Interviewer: The starting design is a 64-residue minibinder against human ISG15, a ubiquitin-like protein.

Target: GWDLTVKMLAGNEFQVSLSSSMSVSELKAQITQKIGVHAFQQRLAVHPSGVALQDRVPLASQGLGPGSTVLLVVDKCDEPLSILVRNNKGRSSTYEVRLTQTVAHLKQQVSGLEGVQDDLFWLTFEGKPLEDQLPLGEYGLKPLSTVFMNLRLRGG

Starting binder: SKEDEEFARAFVRILALHYPSEELEGPVREDEEFRERVRKTEQGRRVNRLLKKYIEEEKRRQAQ

Predicted complex (target, then binder):
Amino acid sequence: GWDLTVKMLAGNEFQVSLSSSMSVSELKAQITQKIGVHAFQQRLAVHPSGVALQDRVPLASQGLGPGSTVLLVVDKCDEPLSILVRNNKGRSSTYEVRLTQTVAHLKQQVSGLEGVQDDLFWLTFEGKPLEDQLPLGEYGLKPLSTVFMNLRLRGG
Amino acid sequence: SKEDEEFARAFVRILALHYPSEELEGPVREDEEFRERVRKTEQGRRVNRLLKKYIEEEKRRQAQ
Repeated sequence: GWDLTVKMLAGNEFQVSLSSSMSVSELKAQITQKIGVHAFQQRLAVHPSGVALQDRVPLASQGLGPGSTVLLVVDKCDEPLSILVRNNKGRSSTYEVRLTQTVAHLKQQVSGLEGVQDDLFWLTFEGKPLEDQLPLGEYGLKPLSTVFMNLRLRGG
Repeated sequence: SKEDEEFARAFVRILALHYPSEELEGPVREDEEFRERVRKTEQGRRVNRLLKKYIEEEKRRQAQ
């Protein structure tokens, strides 16, 4: 396992322990566990070089090892952005969202516009079902991303 | 100090990769714990000045 130091703007530091894949994804998950910020809010770089960590590259291939220090910038990700939701008829409508809002909240917005109760459909993005309690940022939505509305086939 | 300069340079490098030029100051301005450190300590004020300096250098580089 690796212990890494995470250093933040305010001067505070903390340790995280990696025991599995030694990946950026594992690092971000441990940071989430320690300080409560979502992975999509985390911007990481090697200290002191300032070279940004690449999400799909193993940590060892980016010059990190046990005892390394990384810099963390936390992005609140709470600015409004527009996304598209394509309904079951193939029409897209624009929704103003924040990456920090839950999927459940987006489903309420879609329900209001489409006139379909929010328990009668589910949403997908890039082939993945969106889970109600997770924030939109978990799924990598960007401005003008298209989310798909899928109707449940049930009489009740 | 030399540690403060290294930190500030590295931090601005991260900012430049993730924020457009006009938004480079945002993360520094919005970090409440850092703002408190700047108000209360000389090191915080030094780091703040270095961050402003390197942010301006980065803006000039991007404008070319």

How does it sit?

Designer: All structures and outcomes here are computed predictions, not measurements. The binder's first helix lies across the target's sheet, with Phe7, Phe11 and Ile14 covering a hydrophobic patch that includes target Leu9, Ala45, Leu71 and Val73. On the binder's third helix, Phe34 and Arg37 meet the target's Leu9–Ala10 loop. Each candidate is compared with the parent, the best design so far.

Interviewer: Does G26R improve binding, or is it a liability?

Designer: It improves predicted binding and becomes the parent. Gly26, in the binder's second helix, has no lasting target contact. Arginine forms salt bridges with target Asp75 and Glu79, so complementary charge probably explains the gain.

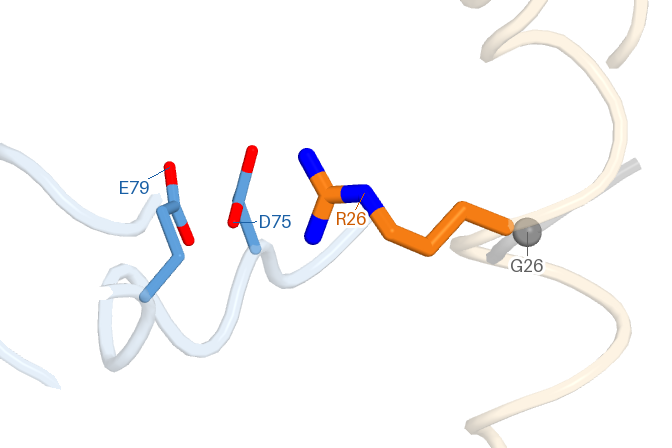
G26R with target Asp75 and Glu79, showing the old residue in gray, the new in orange and target residues in blue. Each close-up shows one of several predicted models, with close polar atoms joined by dashes; the description keeps to bonds found in a majority of the models.

Interviewer: Does A10Q/H18Y undermine what the parent does well?

Designer: Yes, severely, in the prediction. Binder Ala10 only grazes the target, whereas Gln10 hydrogen-bonds to target His47 and the Pro48 backbone. Binder Tyr18 keeps histidine's contact with target Arg43 and adds Leu44 and Ala52. However, binder Arg13 loses its hydrogen bond and Ile14 leaves target Val73. The larger side chains may displace the first helix, though neither can be blamed individually.

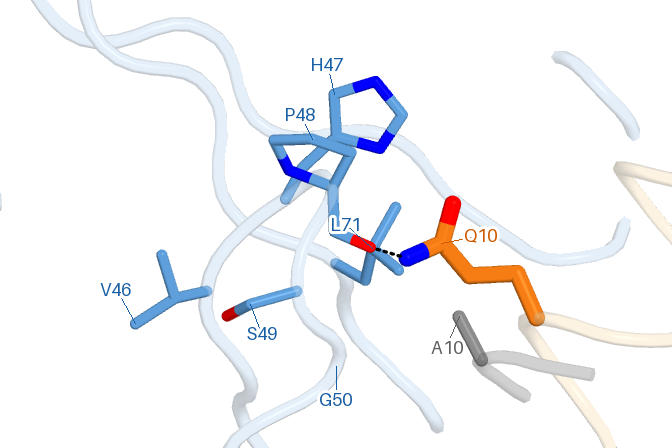
A10Q with target His47, Pro48 and Leu71.

Interviewer: Does V28E/E33Y reduce the binder's hold?

Designer: Yes, the modelled hold is greatly reduced. Binder Val28 rests against target Leu9, which glutamate hardly reaches, while position 33 stays peripheral. Binder Tyr19 also loses target Asp75. Placing a charge beside leucine may be the problem, but the pair doesn't isolate it.

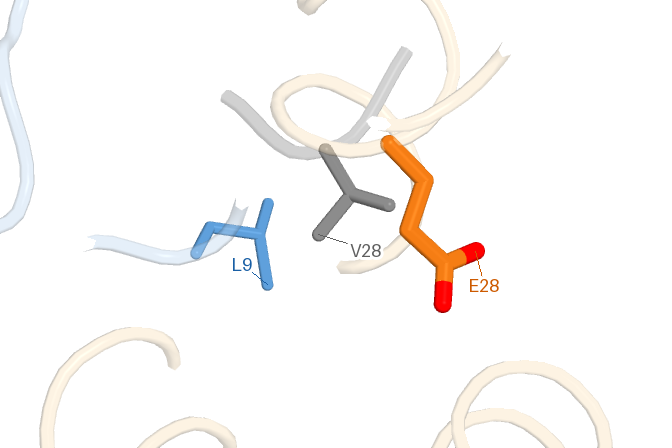
V28E with target Leu9.

Interviewer: Does E6L/V28I compromise recognition?

Designer: Yes, predicted recognition suffers badly. In the parent, Glu6 touches target Pro48 and Val28 touches target Leu9. This candidate cannot be placed reliably on the target, so its contacts offer no explanation.

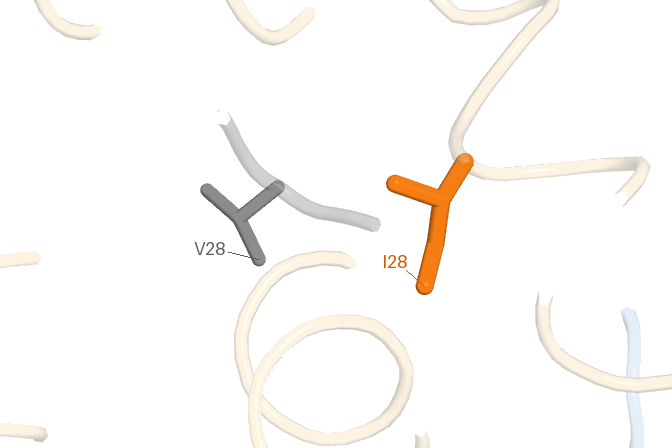
V28I, with the parent overlaid on the candidate's pose.

Interviewer: Tell me whether F34H/R37Y affects binding.

Designer: It seems to: predicted binding weakens. Binder His34 keeps phenylalanine's contact with target Leu9 but loses Ala10. Binder Tyr37 touches that alanine without arginine's hydrogen bond to its backbone. Either loss could loosen the third helix's grip.

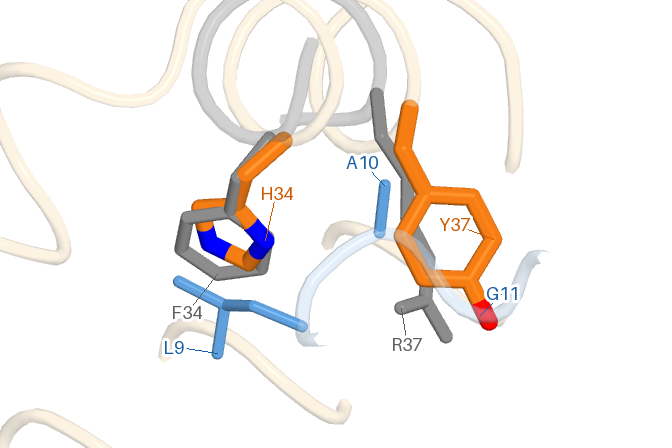
F34H/R37Y with target Leu9, Ala10 and Gly11.

Interviewer: Is H18Q an improvement or a liability?

Designer: A large predicted liability. Glutamine keeps histidine's packing against target Arg43 and even adds a hydrogen bond. But binder Tyr19 loses target Asp75, and binder Ile14 loses target Leu71. Histidine's particular shape may help seat its neighbours.

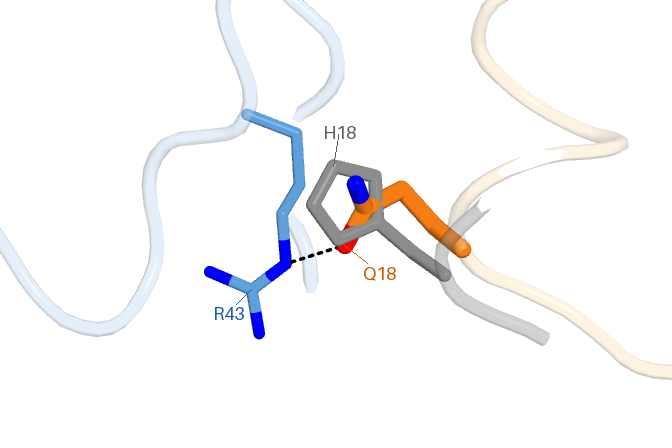
H18Q with target Arg43.

Interviewer: Does R13Y undermine the parent's fit?

Designer: Yes, it is predicted to fare far worse. Binder Arg13 hydrogen-bonds to the backbone of target Ser49 and lies against Gly50 and Val51. With tyrosine, no dependable arrangement emerges. A rigid ring may suit that loop poorly.

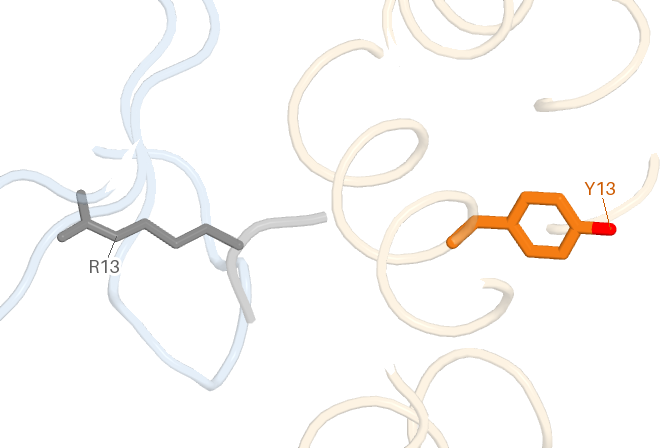
R13Y, with the parent overlaid on the candidate's pose.

Interviewer: Does F34L loosen the hold on the target?

Designer: No, the computed hold becomes firmer, and the mutation joins G26R in the parent. Binder Phe34 touches target Leu9 and Ala10, while leucine keeps only Ala10. Binder Glu33 now settles against target Ala10 and Asn12, suggesting that a smaller hydrophobic side chain lets the third helix fit more closely.

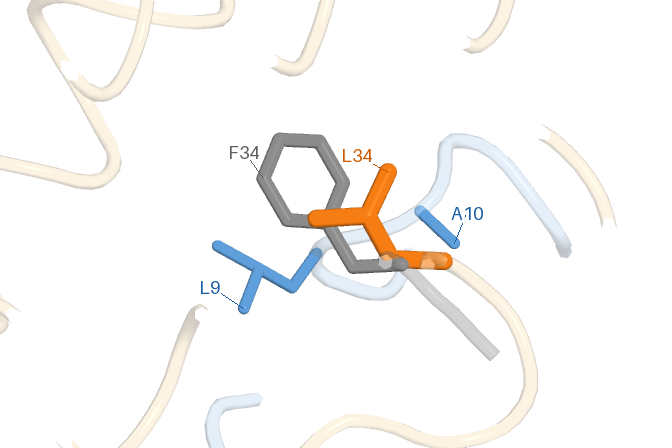
F34L with target Leu9 and Ala10.

Interviewer: Is recognition compromised by I14L/L34H?

Designer: Yes, heavily, as modelled. Binder Leu14 retains isoleucine's contacts and adds target Arg43 and Leu44. Binder His34 touches target Leu9 as well as Ala10, while binder Phe7 changes partners. These contacts don't explain the drop or show which mutation causes it.

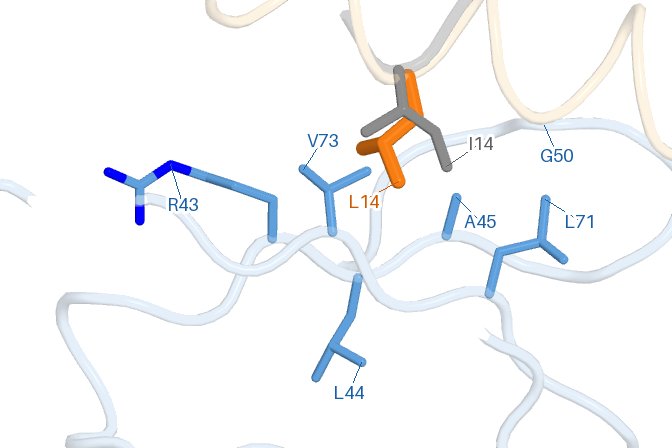
I14L with target Arg43, Leu44, Ala45, Leu71 and Val73.

Interviewer: Tell me whether R13N changes binding.

Designer: It appears to: binding is expected to weaken. Asparagine preserves the hydrogen bond to the target's Ser49 backbone but loses the packing against Gly50. Together with the tyrosine result, this suggests that arginine's length and flexibility matter.

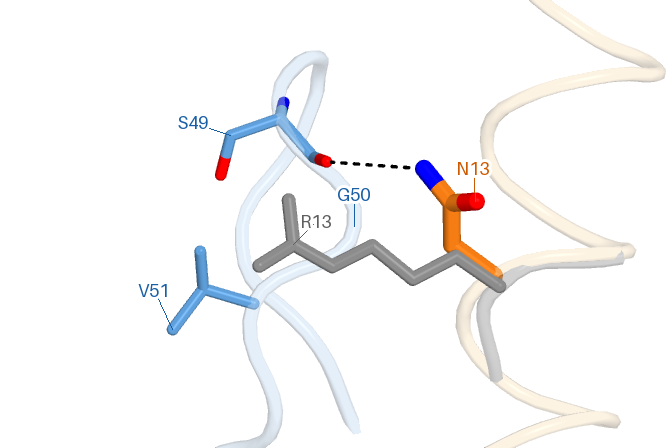
R13N with target Ser49, Gly50 and Val51.

Interviewer: Does I14L alone help, or is it a liability?

Designer: Neither; it is predicted to be neutral, so the parent stays. Leucine again adds target Arg43 and Leu44 to Ala45, Leu71 and Val73, while binder Glu6 and Arg37 lose some packing. Either aliphatic side chain seems to suit this patch.

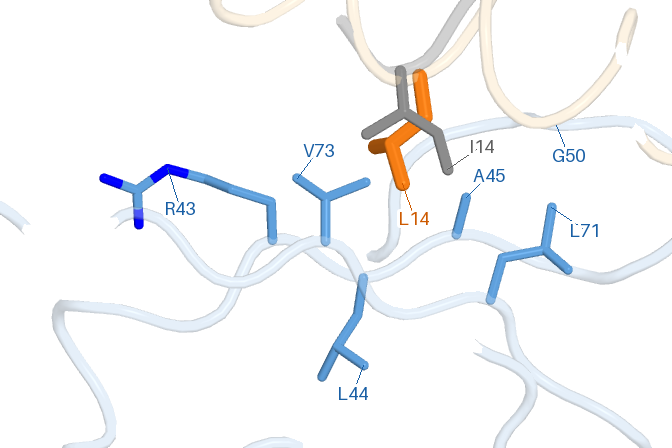
I14L with target Arg43, Leu44, Ala45, Leu71 and Val73.

Interviewer: Does L34H alone undermine the parent?

Designer: Yes, predicted binding falls sharply. Binder residue 34 trades target Ala10 for Leu9, and binder Glu33 also loses that alanine. This points to histidine as the main burden in I14L/L34H. Its polar ring probably suits this hydrophobic loop less than leucine or phenylalanine does.

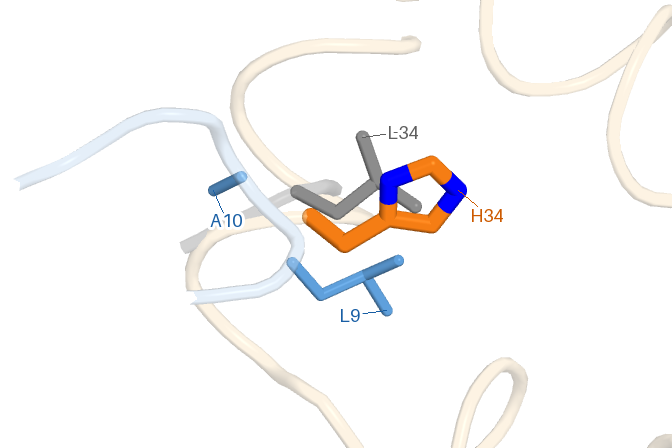
L34H with target Leu9 and Ala10.

Interviewer: Does F11V/I14L reduce the hold?

Designer: No, the modelled hold is slightly firmer, and both mutations enter the parent. Binder Phe11 touches target Met8, Leu9, Leu71 and Val73, but valine keeps only Leu9. Binder Leu14 gains target Arg43 and Leu44 and gives up Leu71, which binder Phe7 picks up. Since I14L alone is neutral, valine seems to contribute, though it may need leucine beside it.

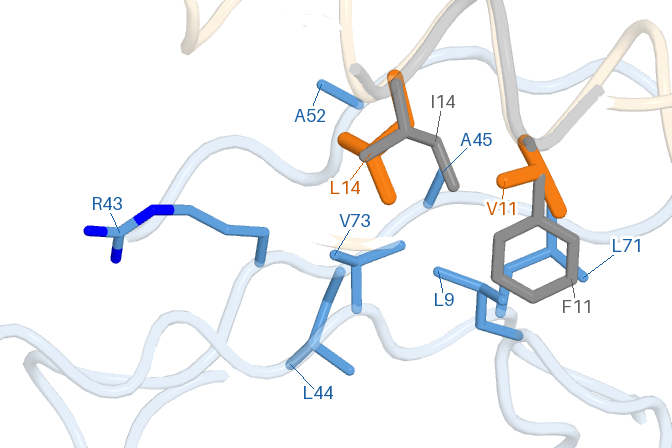
F11V/I14L with target Leu9, Arg43, Leu44, Leu71 and Val73.

Interviewer: Does S21T/R37F compromise recognition?

Designer: No, predicted recognition is about the same, and the parent stays. Binder position 21 has no stable target contact with either residue. Binder Phe37 replaces arginine's hydrogen bond to the target's Ala10 backbone with packing against that residue. Binder Tyr19 also gains a hydrogen bond to target Arg43, so the changes may offset one another.

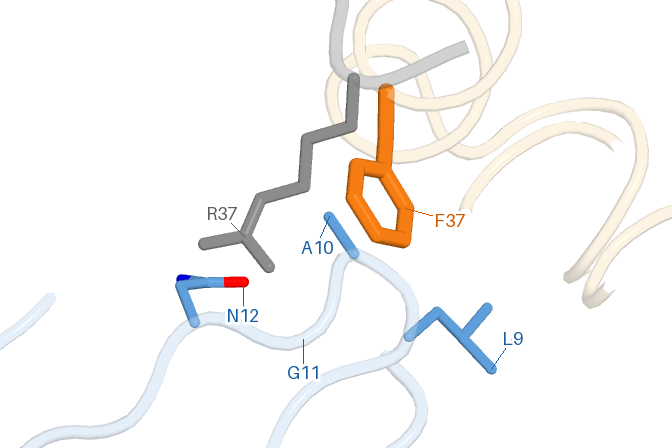
R37F with target Leu9, Ala10, Gly11 and Asn12.

Interviewer: Tell me whether L17A affects binding.

Designer: It seems to: predicted binding improves, and the mutation is kept. At binder position 17, both leucine and alanine merely brush target Ala52. Elsewhere, binder Tyr19 gains a hydrogen bond to target Arg43, and binder Glu32 forms a salt bridge with target Lys76. The benefit is probably indirect, with less bulk letting the binder settle differently.

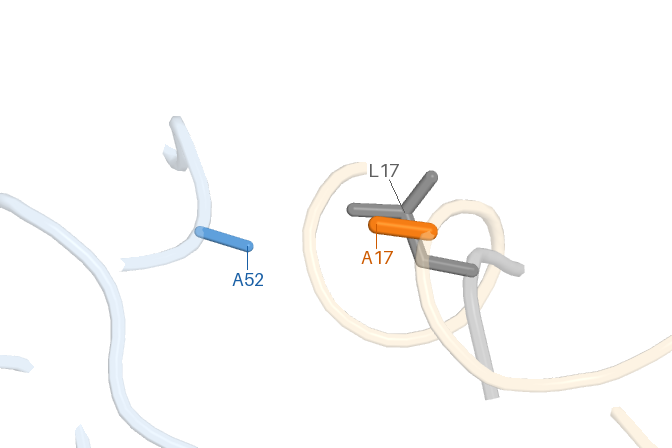
L17A with target Ala52.

Interviewer: Which design ranks best overall?

Designer: The one carrying F11V/I14L/L17A/G26R/F34L. Its predicted binding is far better than the starting design's, and its interface is modelled with confidence.

Final binder: SKEDEEFARAVVRLLAAHYPSEELERPVREDEELRERVRKTEQGRRVNRLLKKYIEEEKRRQAQ

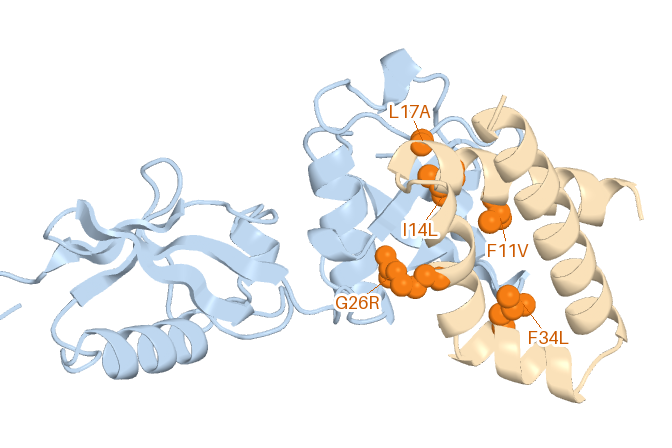
The final complex, with the target in pale blue, the binder in pale orange and side chains that differ from the start as orange spheres.

Interviewer: What does this target want from a binder?

Designer: The predictions favor a hydrophobic centre of moderate bulk. Binder Phe7, Val11 and Leu14 cover target Leu9 and the adjoining sheet, while binder Val28 and Leu34 meet the target's Leu9–Ala10 loop. At binder position 17, a small side chain does better.

Around that centre, they favor specific polar partners: binder Arg26 for target Asp75 and Glu79, binder Arg13 for the target's Ser49 backbone, and binder His18 for target Arg43. Binder Tyr19 and Glu32 add polar contacts, though neither is varied, and the hydrogen bond from binder Arg37 appears replaceable in at least one setting.

They disfavor histidine at binder position 34, glutamine at 18, and tyrosine or asparagine at 13. The pairs A10Q/H18Y, V28E/E33Y and E6L/V28I are also best avoided. An added contact is no guarantee of better predicted binding, especially when neighbouring residues lose theirs.